A tyrosine, set in a loop beside a lysine, was the landmark of the site studied on a universal stress protein from an Eggerthellaceae bacterium. A minibinder of 63 residues was mutated against this target in rounds, each starting from the best design so far, called the parent sequence. All structures and outcomes came from computed predictions and comparisons between them, and none was measured.

Target sequence: MMITKGASMAHYNKILAALDSGDTQLAVARRALSIAHDDHAEVLFVHIVDSTELEQARVDIVHYTETCKQAIEENLAEQLDTAAKDECIPAVNILVRGGIVNEALSIVAKDFNPDLVICGVRGLSGIKYAFLGSVSTYLVRHMECDVLVVRPEMLDEAKDL

Starting binder sequence: MLELFVYDRDGNLVDVEDDPDAIAARVRRAPAVLFHPDDGLDRPRLIGSPGDPDVEVVIRAPR

The two are predicted to dock like this:
């Protein structure tokens, strides 16, 4: 059987992957890089540091965003190393900036012009967009491209979770 | 309001679900859900990895 994906349809070329510092980061990154491999797409990972958090902590935004970027690089080290060796993925970049999360994501998305946005959410329970995580709801409602919402990997046996 | 469109690996539409409870049941099992914004066409774009049976596609209803 011949798989004819994209026979009359476009595939993704530019993937924006919105990362939080929570438990969905790995799932989002793994999915983004898997699609990028298949589609030969570039990936921009984006993490927004909430500006109100920075003001309350009285931290230097430049130093703090660099610390956050290093933490992401450490958490995703295996995935990023694999992607760097993958000839099918033309580019992988990480952007960390401060701002009001939804506004900053919109600015980055307008600048990058993705045709796929990927984000995480803790649970996909509820069909009326009653998900926890205001970022995924915002992206689904406001992005002009496809939005893929992923959740953390869960065990089939929910005995300890 | 919402419709869940199910496509096979060849891109053929094989099911359409509009019952909220049935949609919720499918989405609850999926590790990922794709939201397609374009409602000028009834068929979403296939993503490059969706030989993956774990991706469900939801078409947003016009507002």
């Amino acid at each position: 059987m011949m798989i004819t994906k994209g026979a009359s349809m476009a595939h993704y070329n530019k993937i924006l992957a919105a990362l939080d510092s929570g438990d969905t980061q790995l799932a989002v990154a793994r999915r983004a890089l898997s699609i990028a491999h298949d589609d030969h797409a570039e990936v921009l990972f984006v993490h927004i540091v909430d500006s109100t958090e920075l003001e309350q902590a009285r931290v230097d935004i430049v130093h703090y965003t660099e610390t956050c970027k290093q933490a992401i690089e450490e958490n995703l080290a295996e995935q990023l190393d694999t992607a760097a060796k993958d000839e099918c993925i033309p580019a992988v970049n990480i952007l960390v900036r401060g701002g009001i999360v939804n506004e900053a994501l919109s600015i980055v998305a307008k600048d990058f012009n993705p045709d796929l946005v990927i984000c995480g959410v803790r649970g996909l329970s509820g069909i009326k967009y009653a998900f926890l995580g205001s970022v995924s709801t915002y992206l689904v409602r406001h992005m002009e491209c496809d939005v893929l919402v992923v959740r953390p990997e869960m065990l089939d046996e929910a005995k300890d979770l | 309001m919402l419709e869940l469109f199910v496509y096979d690996r060849d891109g053929n539409l094989v099911d359409v679900e509009d019952d909220p409870d049935a949609i919720a049941a499918r989405v609850r099992r999926a590790p990922a859900v794709l939201f397609h914004p374009d409602d000028g066409l009834d068929r979403p774009r296939l993503i490059g990895s969706p030989g993956d049976p774990d991706v469900e596609v939801v078409i947003r209803a016009p507002r």

Round 1 introduced L2A+V58L+I59F, which was computed to be unfavorable. The mutations shortened a loop leucine and enlarged two hydrophobic residues in the binder's fourth strand. Neither the starting design nor the variant could be placed reliably on the target, so contacts offered no explanation.

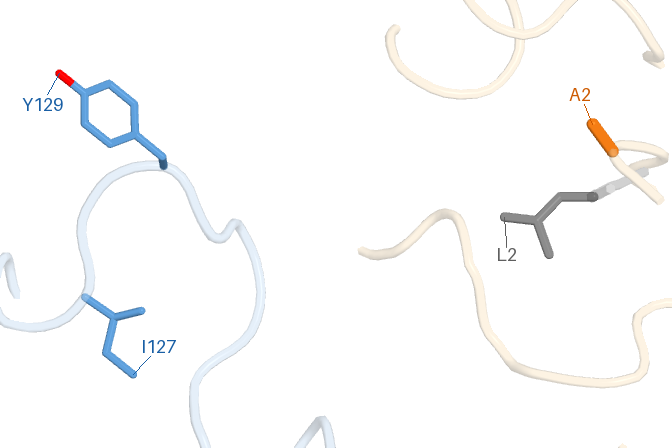
Binder mutation L2A is shown with the old side chain in gray, the new one in orange, and target I127 and Y129 in blue. Each close-up shows one of several predicted models, with close polar atoms joined by dashes; the text follows the consensus of the predictions, so the two can differ.

In round 2, F35E+R45S was also computed to be unfavorable. An aromatic ring in the binder's third strand became an acid, and a loop arginine became a small polar residue. The binding geometry remained uncertain.

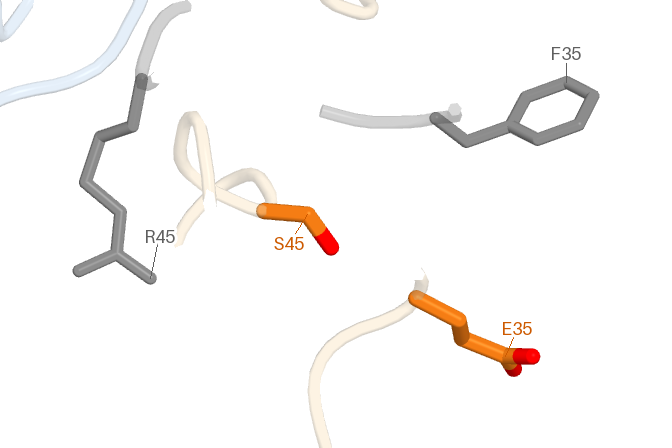
Binder mutations F35E+R45S are shown with the old binder superimposed on the new pose.

L2I+L34F, in round 3, gave an unfavorable computed result. Both binder positions stayed hydrophobic while changing shape, and again no dependable complex emerged. The starting design remained the parent sequence.

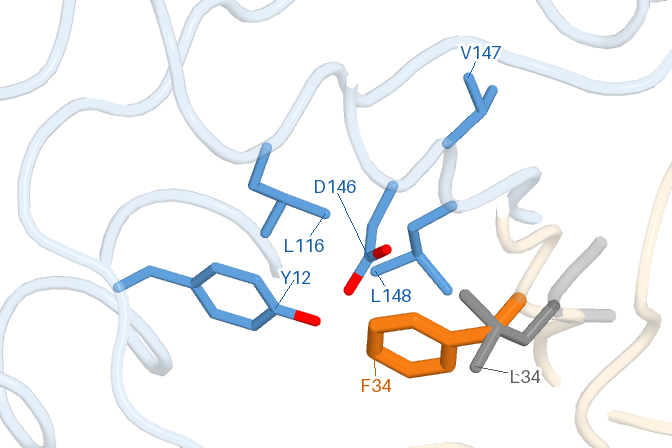
Binder mutation L34F is shown with target Y12, L116 and D146 to L148.

Round 4 brought L2D+P20Q+G48P, which was computed to be favorable and became the parent sequence. The binder now took up a well-defined position. Its D2 formed a salt bridge with target K128 and a hydrogen bond to the landmark tyrosine, Y129, while Q20 in its first helix hydrogen-bonded to K128. Binder P48 had no consistent partner. Polar groups that leucine and proline lacked may have helped to anchor the target loop, although no mutation was tested alone.

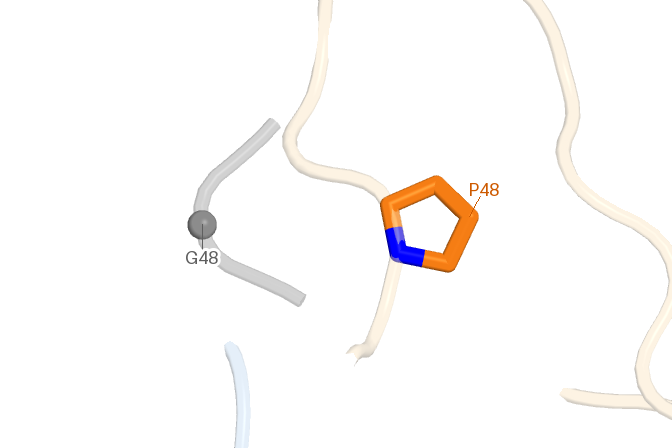
Binder mutation G48P is shown with the old binder superimposed on the new pose.

The mutations of round 5, F35G+R45Y+L46T+I47V, were computed to be strongly unfavorable. Binder F35 had rested against target Y129, V140 and V149 while pairing its backbone with V147, and binder R45 and L46 had touched target A10 and Y12, respectively. The variant had no reliable placement. Removing a ring from a hydrophobic patch was a plausible cause, though the loop mutations may have contributed.

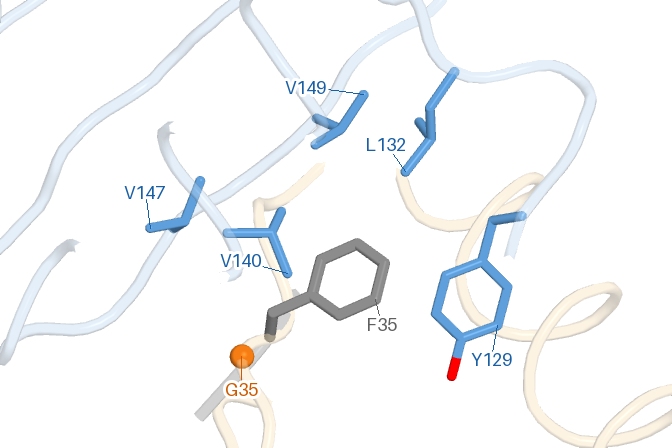
Binder mutation F35G is overlaid on the earlier pose, with target Y129, L132, V140, V147 and V149.

For D2V+P31Y+A32L+R43M, in round 6, the computed effect was strongly unfavorable, and the complex became ill-defined. Valine could not reproduce the polar bonds of binder D2 to target K128 and Y129. In the parent sequence, P31 had shared a backbone hydrogen bond with target R151, A32 had lain against target V150, and R43 against target G6. Bulkier residues at binder positions 31 and 32 might have crowded the start of the third strand.

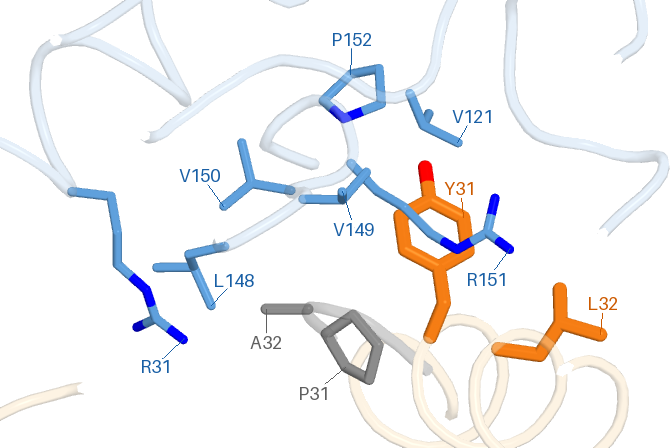
Binder mutations P31Y+A32L are overlaid on the earlier pose, with target R31, V121 and L148 to P152.

Round 7 tested R28A+A32S+L46P+V57L, a set computed to be favorable and carried forward. Binder S32 kept alanine's contact with target V150 and added a hydrogen bond to target R31, a role suited to a small hydroxyl side chain. Where binder L46 had touched target Y12, P46 met M9 and formed a backbone hydrogen bond with A10. Binder A28 lost arginine's packing against target F131 but retained the backbone bond to R151, and binder L57 stayed out of contact.

The binder also shifted, bringing its R45 to target S8, its I47 to target Y12, and its E56 into a salt bridge with target R31. The gain could not be assigned to any one mutation.

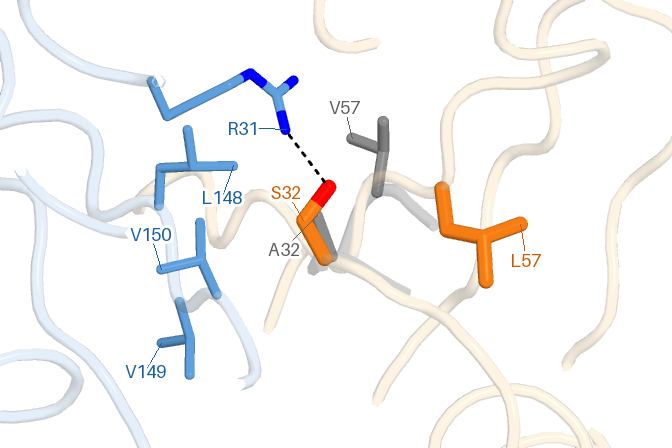
Binder mutations A32S+V57L are shown with target R31 and L148 to V150.

In round 8, D2A+A28R+P46L+P48G was computed to be unfavorable. Binder L46 only grazed target A10, losing proline's backbone bond there and its packing against M9, and G48 gave up faint contacts. The links from binder R45 to target S8 and binder E56 to target R31 vanished, although binder S32 gained target L148. Binder position 2 had no persistent partner before or after, and position 28 kept its backbone bond, which pointed tentatively to a loosened loop around position 46.

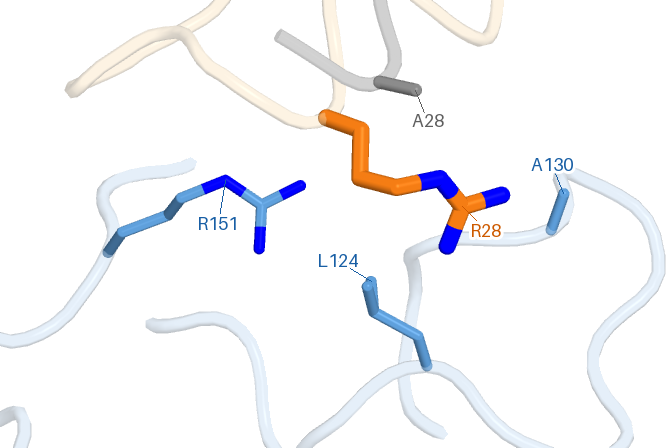
Binder mutation A28R is shown with target L124, A130 and R151.

S32D+L34M, in round 9, proved strongly unfavorable in the computation, leaving no trustworthy complex. Binder S32 had engaged target R31 and V150, and binder L34 had lain over target D146 and L148. An aspartate near an arginine might seem attractive, but a charge beside V150 could have been costly, as could a flexible methionine in place of leucine.

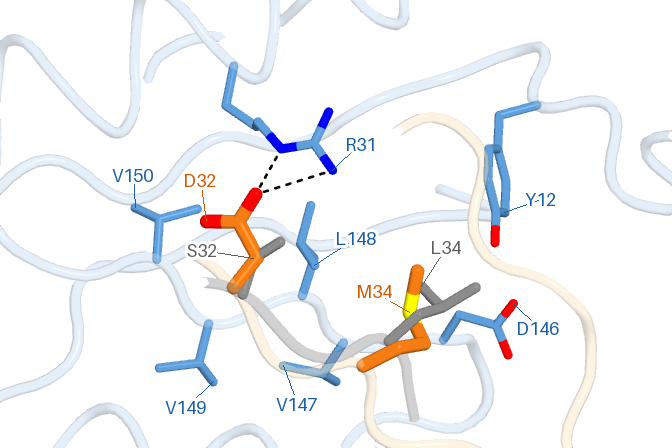
Binder mutations S32D+L34M are shown with target Y12, R31 and D146 to V150.

Round 10 made L41A+P53A, which was computed to be favorable and entered the parent sequence. Neither binder loop position held a lasting contact with the target before or after, so the contacts did not explain the gain.

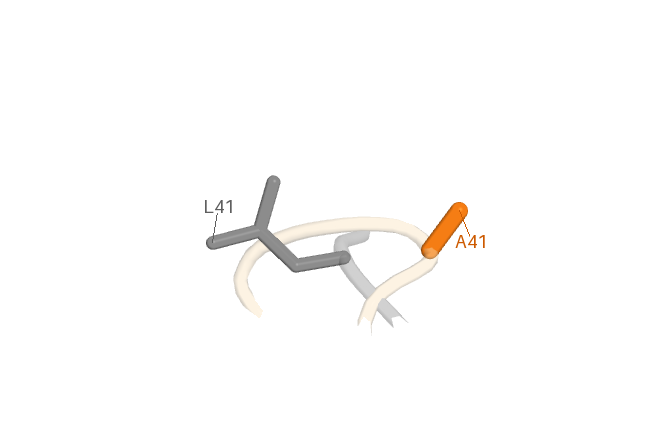
Binder mutation L41A is shown with the old binder superimposed on the new pose.

With R9L+N12F+F35Y+D52W, round 11 was computed to be strongly unfavorable. Binder W52, unlike the aspartate, reached target Y12, I35, L116 and L148, while binder L9 and F12 found no partners. The binder moved, gaining contacts with target F131 and R31, but its Y35 lacked phenylalanine's contact with target Y129. Binder L34, R45 and I47 also lost target D146, M9 and Y12, respectively. The new packing apparently did not compensate for disturbing the existing interface.

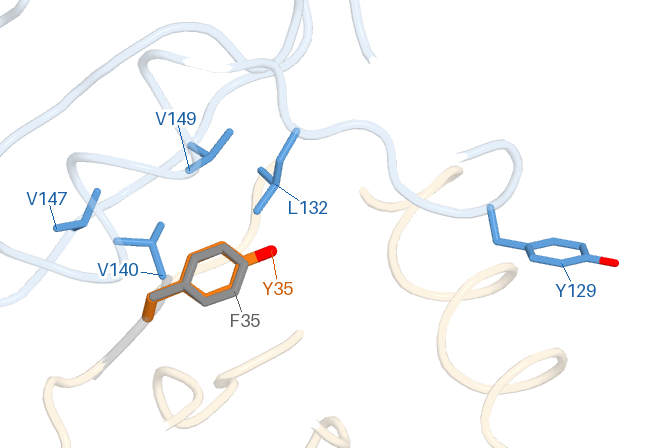
Binder mutation F35Y is shown with target Y129, L132, V140, V147 and V149.

Round 12 combined F35V+P37H+I47D+S49Q and was likewise computed to be strongly unfavorable, with the binder's position left unresolved. Binder P37 had touched target C145, S49 had brushed target R31, and I47 had nestled among target Y12, I35 and L148. Placing an acid in that hydrophobic patch and shrinking binder F35 were both likely liabilities.

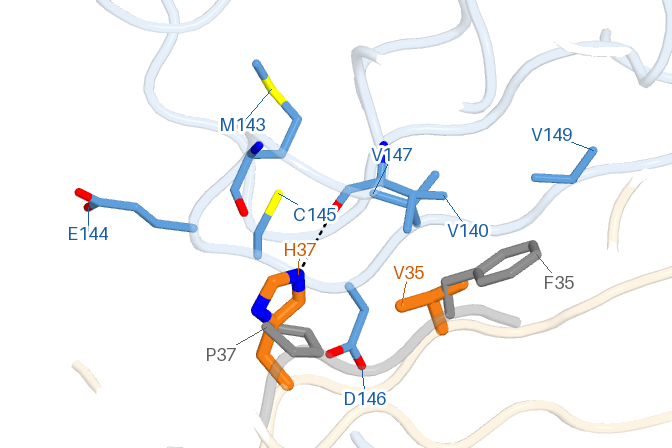
Binder mutations F35V+P37H are shown with target V140, M143 to V147, and V149.

The single mutation of round 13, H36Q, was computed to be favorable and was retained. In the binder's third strand, glutamine preserved histidine's hydrogen bond to target D146 and also packed against that residue, while binder L34 ceased to touch it. Here the credit belonged to one mutation, perhaps because a flexible amide fitted the aspartate better than a rigid ring.

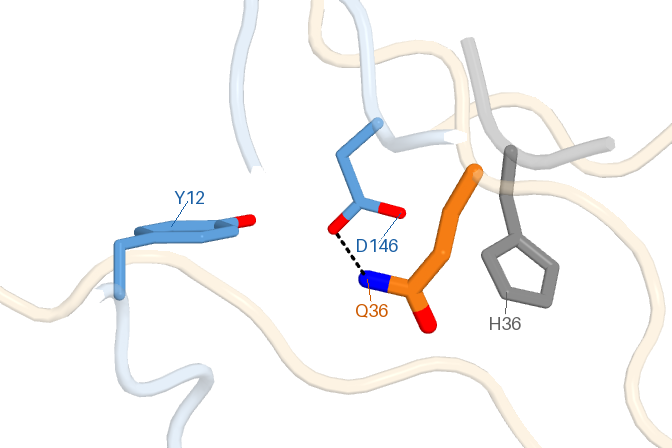
Binder mutation H36Q is shown with target Y12 and D146.

In round 14, P37D+D52T+R63Y had a strongly unfavorable computed effect, and no reliable arrangement survived. Binder P37 had sat against target C145 and D146, R63 had skimmed target E144, and D52 had been free of contact. Adding an acid and removing a base near this acidic stretch may have caused repulsion. Proline's shape could also have mattered, since the set containing P37H had fared badly too.

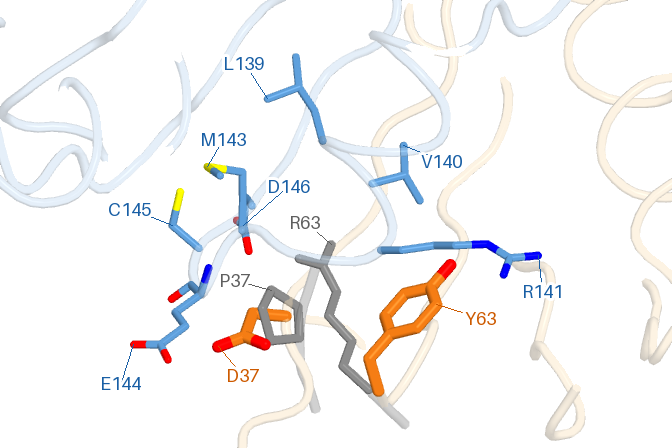
Binder mutations P37D+R63Y are shown with target V140, R141 and M143 to D146.

D15E+S49A+I59V+A61L, in round 15, was computed to be favorable and became the parent sequence. In the binder's fourth strand, L61 reached target V140, which alanine had not, while V59 kept only a trace of isoleucine's contact with target Y129. Binder positions 15 and 49 remained without partners.

Elsewhere, binder P48 gained a backbone hydrogen bond to target R31, whereas binder A30, P37 and I47 lost their links to target R151, D146 and I35, respectively. Better coverage of V140 was a reasonable, but unisolated, explanation.

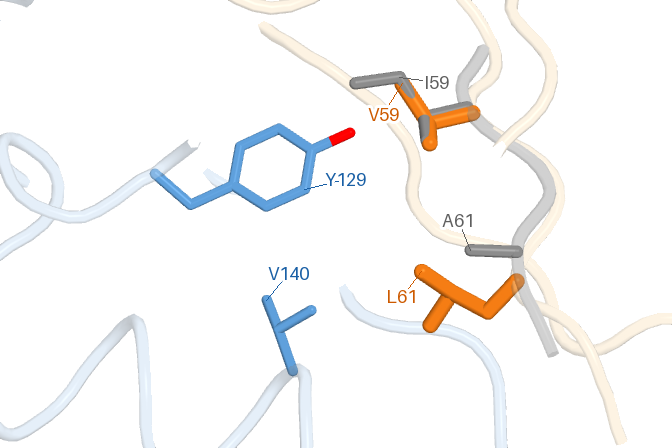
Binder mutations I59V+A61L are shown with target Y129 and V140.

Round 16 examined A30N+E56R, and the pair was computed to be unfavorable. Binder N30 turned a slight contact with target R151 into a backbone hydrogen bond, and binder Q20 and A24 gained packing against target K128 and Y129, respectively. Binder R56, however, lost glutamate's light contacts with target R31 and L148. A positive charge near that arginine may have outweighed the gains.

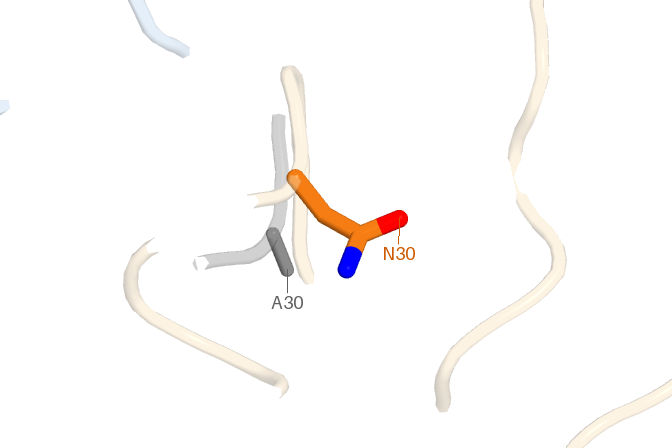
Binder mutation A30N is shown in close-up.

For V33L+R45K, in round 17, the computed outcome was unfavorable. Binder L33 kept the backbone pairing with target V149 and reached F131, while binder K45 lay along target S8, M9 and A10 as arginine had. Binder P48 lost its packing against target M9, but otherwise the contacts gave little reason for the decline.

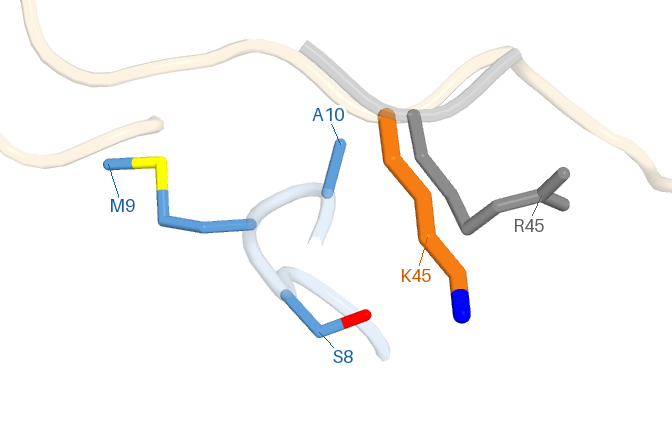
Binder mutation R45K is shown with target S8, M9 and A10.

Round 18 applied I23Q+V33L+L34V+L61D, which was computed to be strongly unfavorable and left the binder without a settled position. Binder I23, L34 and L61 had covered target Y129, L148 and V140, respectively, and binder V33 had paired with target V149. Polar residues at positions 23 and 61 probably suited those surfaces poorly, though the third-strand mutations could have shared the blame.

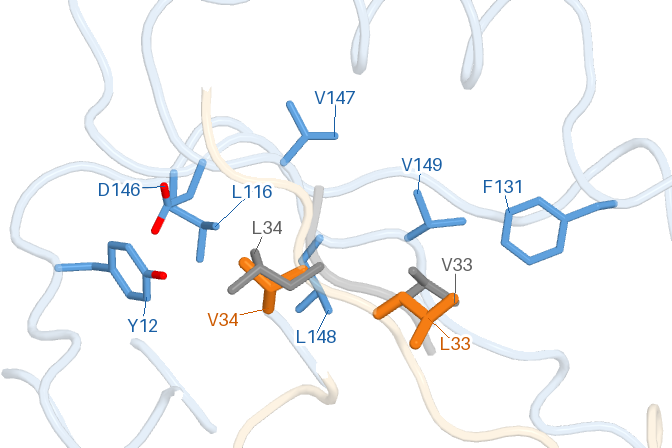
Binder mutations V33L+L34V are shown with target Y12, L116, F131 and D146 to V149.

The best design was therefore that of round 15, computed to be far more favorable than the start and modelled with a confident interface. It carried the mutations of rounds 4, 7, 10, 13 and 15.

Final binder sequence: MDELFVYDRDGNLVEVEDDQDAIAARVARAPSVLFQPDDGADRPRPIPAPGDADVELVVRLPR

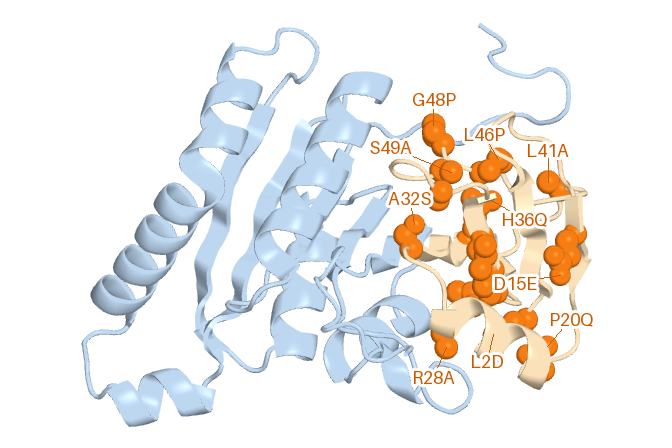
The final complex is shown with the target in pale blue, the binder in pale orange, and side chains that differ from the start as orange spheres.

Overall, the predictions favored a binder strand paired by backbone hydrogen bonds with target V147, V149 and R151. Along it they favored a small hydroxyl at binder position 32 for target R31 and V150, valine at 33, leucine at 34 over target L148, glutamine at 36 for target D146, and proline at 37 against target C145. Binder F35 occupied the patch formed by target Y129, V140 and V149, supported by the aliphatic binder residues I23, V27 and L61.

At the edges, the favored design offered polar D2 and Q20 to target Y129 and K128. Its R45, P46 and P48 followed target S8 to A10, and its hydrophobic I47 met target Y12 and L148.

Only the glutamine preference was isolated, so the warnings were inferences from combined mutations. The predictions favored designs that avoided replacing binder F35, P37 or P46, adding bulk or charge at position 32, making positions 23, 47 or 61 polar, or bringing like charges near target R31 and D146.